The target was the acyl carrier protein of an uncultured Ruegeria species: MQLSDPKQKDKHAFAATPINKRNEKRTMTETMTHPTAEEIALFMRHELARQLNVNQAEIDQDTPFVDLGMSSRDAVTLVGQLEDKFCVHIEASAAWDHPTIKDMSAHLLSLVNSR

The starting binder was a nanobody, numbered here sequentially along its chain: QVQLVESGGGLVQAGGSLRLSCAASGNISSRSITGWYRQTPGSQRELVATIFINRDTNAGNTNYVDSVKGRFTISGDNAKNTVYLQMSSLKPEDTAVYYCNLYLFGSDPSDDGDYWGQGTQVTVSS

Predicted structure:
Amino acid sequence: MQLSDPKQKDKHAFAATPINKRNEKRTMTETMTHPTAEEIALFMRHELARQLNVNQAEIDQDTPFVDLGMSSRDAVTLVGQLEDKFCVHIEASAAWDHPTIKDMSAHLLSLVNSR
Amino acid sequence: QVQLVESGGGLVQAGGSLRLSCAASGNISSRSITGWYRQTPGSQRELVATIFINRDTNAGNTNYVDSVKGRFTISGDNAKNTVYLQMSSLKPEDTAVYYCNLYLFGSDPSDDGDYWGQGTQVTVSS
């Protein structure tokens, strides 16, 4: 059996990590299978603060991502982190369709509840 | 691979209009994000507007920063692989070099592309 990955069968959009595998796959981050919208929002705020190198207190749940200065690359990165953390598939356009932490948290909760 | 050509900049009086174009050449994937950014000397480049394009569904979702809402419109012409920024009611504070950014989704994230144009100057005189 190829140990490389349980999902080696196909490289869908979520074969997220081109690079792979091993060291990156051993992340220290626990997945969260039954989050509340608040827990999702806190995770996003933390990750956005880190990616954008800004203080978490400067990130409001109602501020559009574009007003935070988030680039297209930043948005793609955030979506991938959300998929990994919450074990869901998220469409590529999500950060544009749900353009605030509040909107994206509600969307993610609906995805988690329907898996 | 992919080259971007911005055009449409120039000098215009306050209250006037300009249309910027960002034409992409090369292999353009079915899903992409185009962003317009602007920069003044001594400041960081700031985002102005984005359009997410899905050529399979003809979707074109747009977003704008507050300072340009109601005055700027971003749109795409998929047949020409060109994205436009229509700027109306221009103000002197809109004076900047405007840059086009194109992010292309590949079949695998490692195949994504992130391309920038060289910029076009917009100068709004009072």

All structures and outcomes below were predicted by computation, not measured.

The first mutant changed binder phenylalanine 52 to isoleucine and proline 109 to lysine, and its predicted recognition of the target was poorer. Phe52, in the CDR2 loop, had rested against the target's Ala92, Ser93 and Trp96, while Pro109, in CDR3, had made no steady contact. The mutant could not be placed on the target with confidence. Isoleucine may have been a poor substitute for a flat ring beside tryptophan, although the lysine could also have contributed. The starting design remained the incumbent, the best so far.

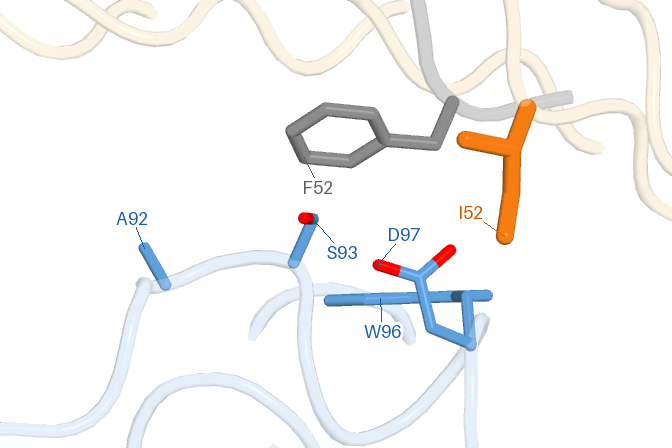
Binder phenylalanine 52 to isoleucine, with the old side chain gray, the new one orange, and target Ala92, Ser93, Trp96 and Asp97 blue. These views use one predicted model apiece and draw its polar contacts as dashes; some don't hold up in repeat predictions, and the text doesn't count them.

With aspartate 112 to tryptophan and aspartate 114 to asparagine, both in the binder's CDR3, the computed affinity declined. Asp112 had only grazed target Val76, but Asp114 had lain against target Arg73 and formed a salt bridge with it. No reliable pose emerged afterward. Asparagine keeps roughly the shape of aspartate without its charge, so a lost bridge was a plausible cause, as was the bulk of the tryptophan.

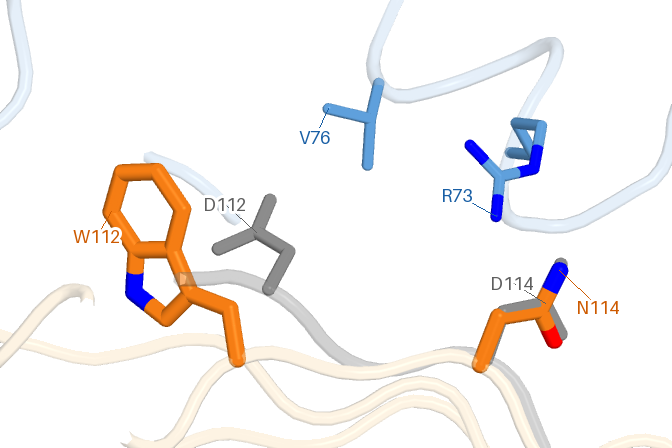
Binder aspartate 112 to tryptophan and aspartate 114 to asparagine, laid onto the earlier pose beside target Arg73 and Val76.

Next came serine 30 to aspartate in the binder's CDR1 and aspartate 56 to arginine in its CDR2. Judged against the incumbent, the modelled hold on the target was far firmer. Neither position touched the target steadily before or after, although binder Asp66, in the framework, gained a backbone hydrogen bond to target Asp67. The swaps may have acted indirectly, through loop shape or charge distribution, but the contacts did not show how, or which mattered more. Both were carried forward.

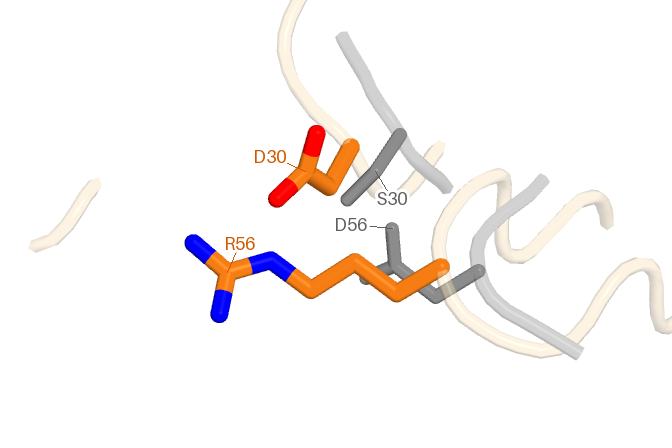
Binder serine 30 to aspartate and aspartate 56 to arginine, with no target residue near enough to draw.

For binder tyrosine 103 to phenylalanine, predicted affinity was far lower than the new incumbent's. This CDR3 tyrosine had nestled against the target's Ser72, Arg73 and Val76, and the mutant had no dependable placement. The swap removed only a hydroxyl, which suggested that the ring's polar tip mattered beside the serine and arginine, though no specific hydrogen bond had been identified.

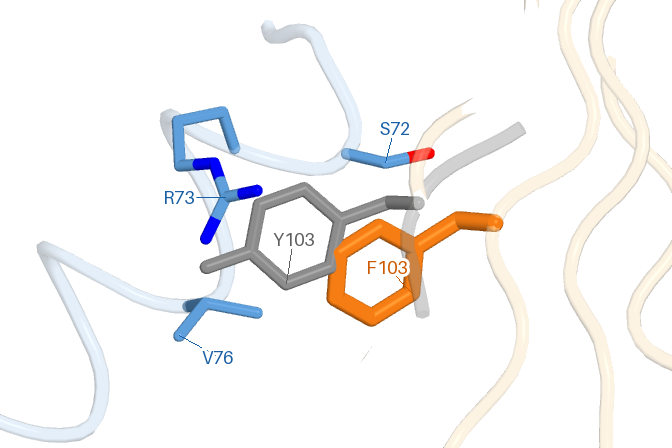
Binder tyrosine 103 to phenylalanine, beside target Ser72, Arg73 and Val76.

The affinity expected from phenylalanine 105 to leucine with glycine 106 to serine, in the binder's CDR3, trailed the incumbent's by a wide margin. Phe105 had contacted target Arg22, Val76 and Ala92, and Gly106 had made a backbone hydrogen bond to that arginine. The mutant's position on the target was uncertain. Glycine allows backbone angles that other residues resist, so serine may have distorted the loop, but this pair could not separate that effect from the loss of the ring.

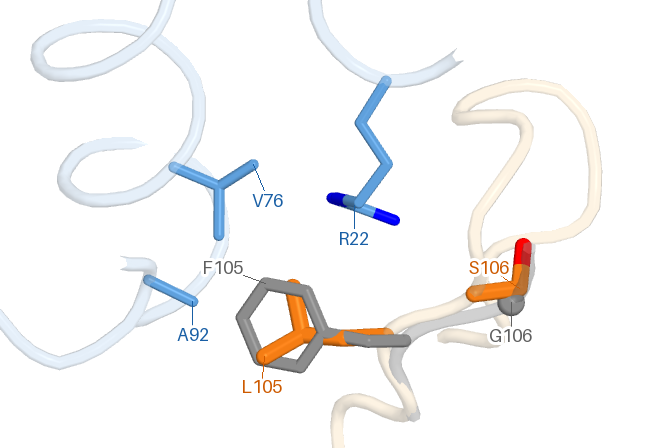
Binder phenylalanine 105 to leucine and glycine 106 to serine, laid onto the earlier pose with target Arg22, Val76 and Ala92.

On the next prediction, binder arginine 31 to isoleucine made binding weaker. Arg31, in CDR1, had sat near the target's Arg22, positive charge beside positive charge, whereas the isoleucine had no lasting contact. Removing a repulsion would ordinarily be expected to help, so the contacts did not explain this loss.

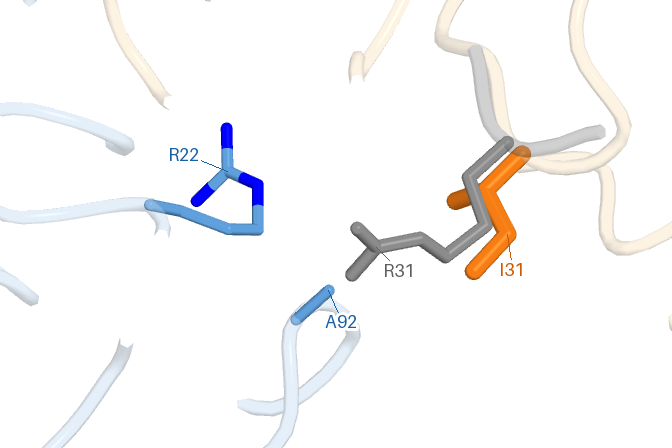
Binder arginine 31 to isoleucine, with target Arg22 and Ala92.

In the mutant taking binder phenylalanine 52 to arginine and proline 109 to aspartate, modelled recognition was far poorer. Phe52 had still covered target Ala92, Ser93 and Trp96, and in this incumbent Pro109 had leaned on target Arg22. No trustworthy pose was found for the mutant. Both swaps put a charge where a nonpolar ring had packed, and since charged groups are costly to pull out of water, either could have been responsible.

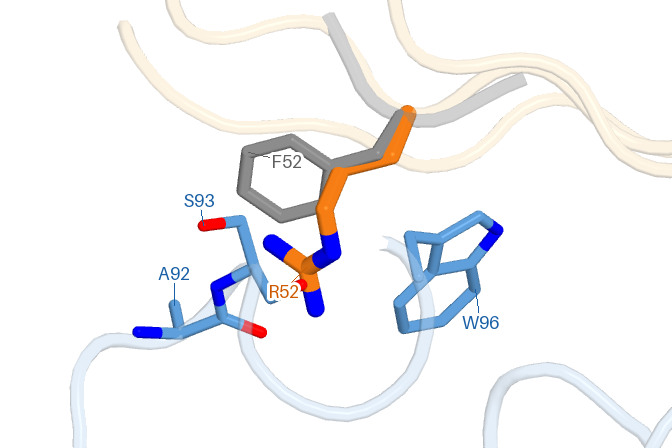
Binder phenylalanine 52 to arginine, laid onto the earlier pose beside target Ala92, Ser93 and Trp96.

When binder arginine 31 to isoleucine was paired with phenylalanine 105 to leucine, the predicted affinity improved. The like-charge pairing with target Arg22 was gone, and Ile31 brushed target Ala92. Leu105 only skimmed target Val76 and Ala92, where the phenylalanine had packed against both and against Arg22. These lighter contacts did not explain the gain. Because the isoleucine alone had hurt, the leucine evidently helped in its company, a reminder that a swap's value can depend on its surroundings. This mutant became the incumbent.

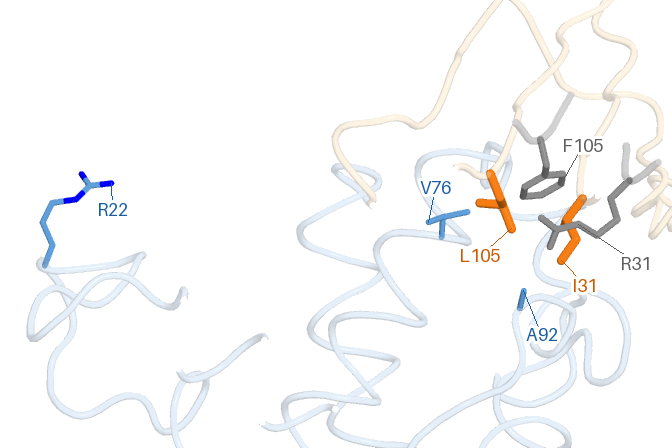
Binder arginine 31 to isoleucine and phenylalanine 105 to leucine, with target Arg22, Val76 and Ala92.

Serine 107 to aspartate, in the binder's CDR3, gave a computed hold firmer than the incumbent's. Neither side chain had a steady partner on the target. Extra negative charge may have suited a loop lying near target Arg22 and Arg73, but no direct contact confirmed this. The swap was kept.

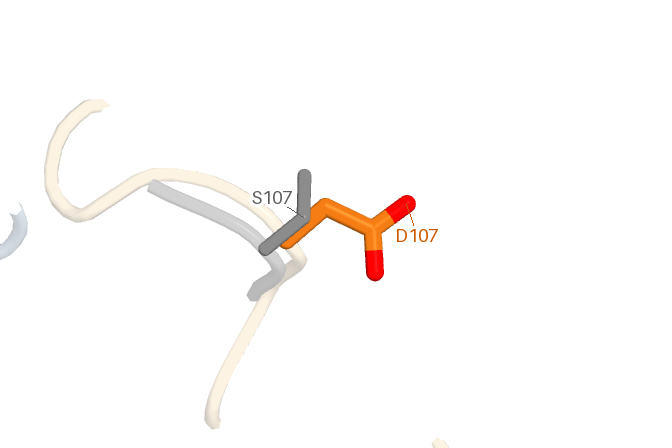
Binder serine 107 to aspartate, with the old binder laid onto the new pose and no target residue close enough to draw.

For binder phenylalanine 52 to isoleucine with aspartate 114 to glutamate, expected affinity was far lower than the incumbent's. The swaps altered both the ring against target Ala92, Ser93 and Trp96 and the salt bridge partner of target Arg73, and left no convincing pose. Glutamate keeps the charge but reaches one carbon farther, which may have spoiled the geometry. Isoleucine at 52 had already appeared in a losing pair, however, so the blame could not be assigned.

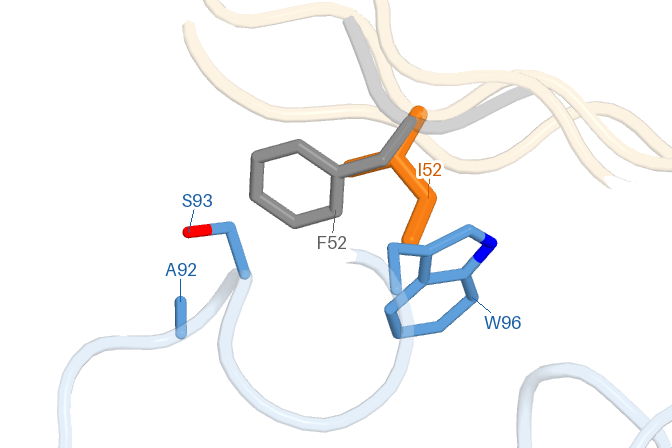
Binder phenylalanine 52 to isoleucine, laid onto the earlier pose with target Ala92, Ser93 and Trp96.

The predicted affinity conferred by binder aspartate 114 to glutamine fell far short of the incumbent's. The aspartate had both packed against and paired with target Arg73, while the longer, neutral glutamine left the complex poorly defined. This single swap isolated position 114. Together with the asparagine and glutamate mutants, it suggested that the arginine was best met by a short, negatively charged side chain.

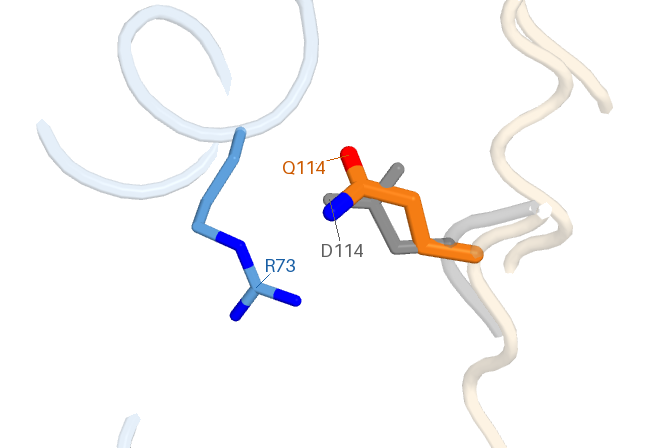
Binder aspartate 114 to glutamine, laid onto the earlier pose beside target Arg73.

Changing binder leucine 105 to glutamate and serine 110 to threonine was predicted to make binding far weaker. In the incumbent, Leu105 had come to rest on target Arg22, but the glutamate merely grazed target Val76. The pose shifted, and binder Asp114 lost its packing against target Arg73. Position 110 made no steady contact in either form, so suspicion fell, without proof, on placing a charge beside the nonpolar valine.

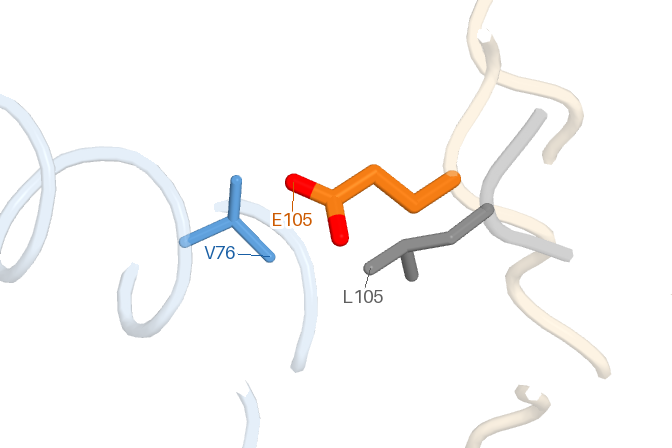
Binder leucine 105 to glutamate near target Val76, with the old binder laid onto the new pose.

With asparagine 101 to glutamine and aspartate 108 to glutamate in the binder's CDR3, computed recognition was far poorer. Each swap lengthened a side chain by one carbon. Position 101 lightly touched target Ser72 before and after, while position 108 kept a faint contact with target Lys21 and added another with Arg22. Such small changes in contact did not account for so large a loss.

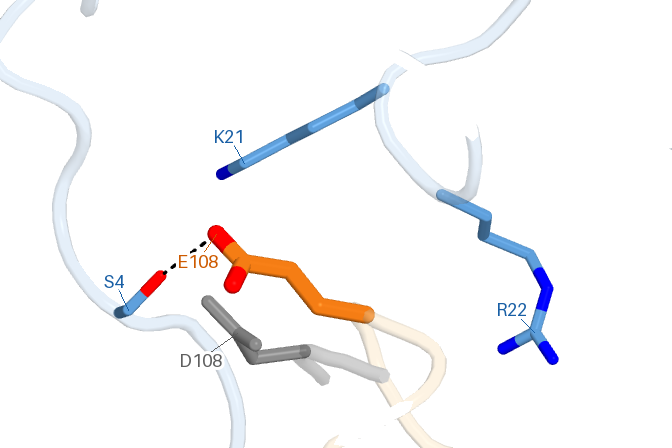
Binder aspartate 108 to glutamate, with target Ser4, Lys21 and Arg22.

For binder proline 109 to phenylalanine, the modelled affinity declined. The proline had lain on target Arg22, whereas the phenylalanine met target Ala92 in a shifted pose. Binder Leu105 gained packing against target Val76, and binder Asp111 gained a salt bridge to target Arg73. These additions apparently did not repay what was given up, perhaps the Arg22 contact or the stiffness that proline lends a loop.

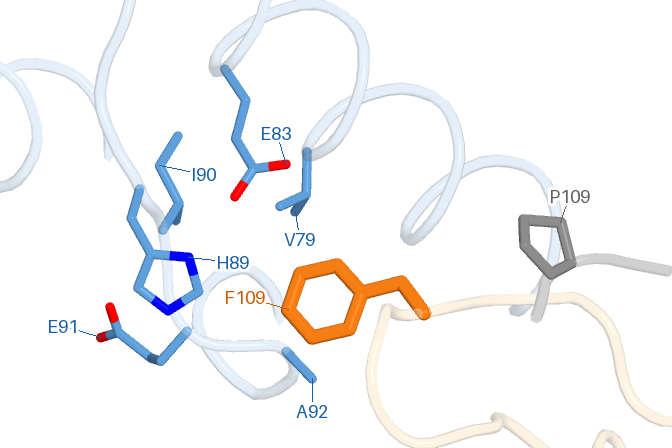
Binder proline 109 to phenylalanine, with the old binder laid onto the new pose near target Val79, Glu83 and His89 through Ala92.

Threonine 50 to methionine in the binder's CDR2, with leucine 105 to glutamine in its CDR3, left the predicted hold looser than the incumbent's. Thr50 had packed against target Trp96 and hydrogen bonded to it. Methionine touched target Ser71, Ser72 and Trp96 but made no such bond, and binder Asn63 lost its hydrogen bond to the Trp96 backbone. Gln105 lay against target Val76 instead of Arg22. Broader packing may have been a poor trade for those polar links, although the glutamine could have shared the blame.

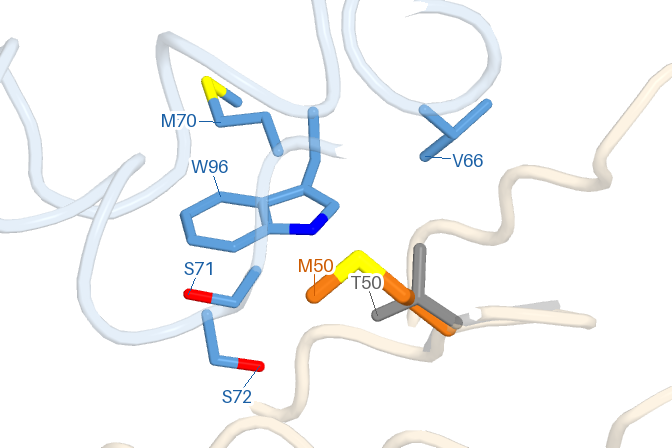
Binder threonine 50 to methionine, among target Val66, Met70, Ser71, Ser72 and Trp96.

For binder tyrosine 103 to methionine, computed affinity was far below the incumbent's. Where the tyrosine had met target Ser72, Arg73 and Val76, methionine found no steady contact, and the binder adopted a different pose. Since phenylalanine had also fared badly, a hydrophobic side chain alone seemed insufficient here.

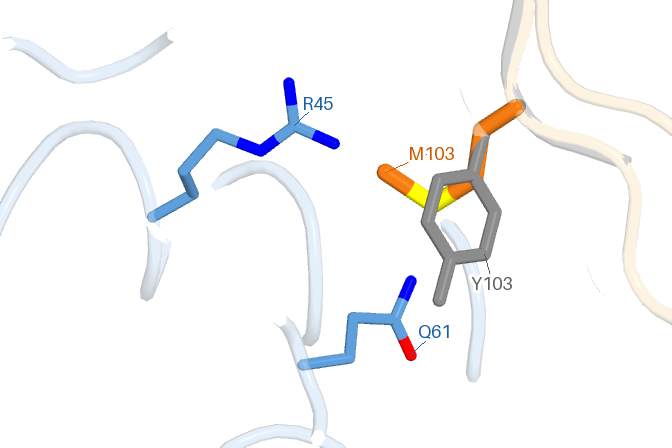
Binder tyrosine 103 to methionine, with the old binder laid onto the new pose and target Arg45 and Gln61 drawn.

The best design overall carried serine 30 to aspartate, arginine 31 to isoleucine, aspartate 56 to arginine, phenylalanine 105 to leucine and serine 107 to aspartate. It was predicted to bind far better than the starting nanobody, through a confidently modelled interface.

Its sequence was: QVQLVESGGGLVQAGGSLRLSCAASGNISDISITGWYRQTPGSQRELVATIFINRRTNAGNTNYVDSVKGRFTISGDNAKNTVYLQMSSLKPEDTAVYYCNLYLLGDDPSDDGDYWGQGTQVTVSS

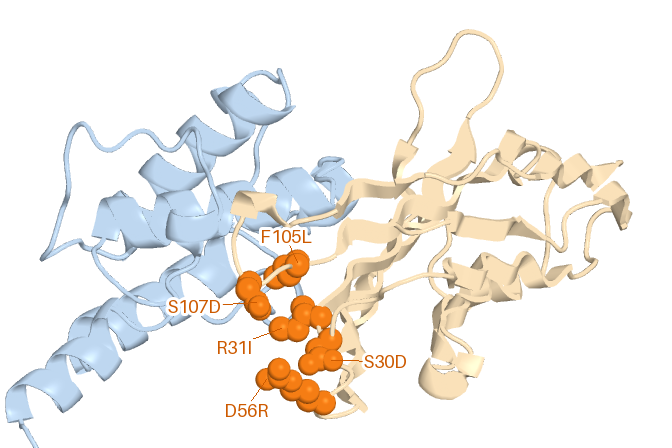
The whole final complex, with the target pale blue, the binder pale orange and the side chains that differ from the start as orange spheres.

For this target, the predictions favored a binder with a hydroxyl-bearing ring, Tyr103, against target Ser72, Arg73 and Val76, and a short acid, Asp114, paired with target Arg73. Single swaps supported both. Around target Trp96 they favored an aromatic residue at binder position 52 and a small hydrogen-bonding one at 50, though that evidence came from paired swaps. Target Arg22 was met by the binder's nonpolar Leu105 and Pro109, a backbone hydrogen bond from Gly106 and a salt bridge from Asp112. Binder Ile33, Leu47, Asn61, Asn63, Val65 and Asp66 completed the interface but were never varied.

The predictions disfavored replacing Tyr103 or Asp114, and mutants that removed the ring at 52, replaced Pro109 or put a polar side chain at 105 all lost ground. The favored changes left those anchors intact, pairing Ile31 with Leu105 and adjusting charge at loop positions that had no steady contact with the target.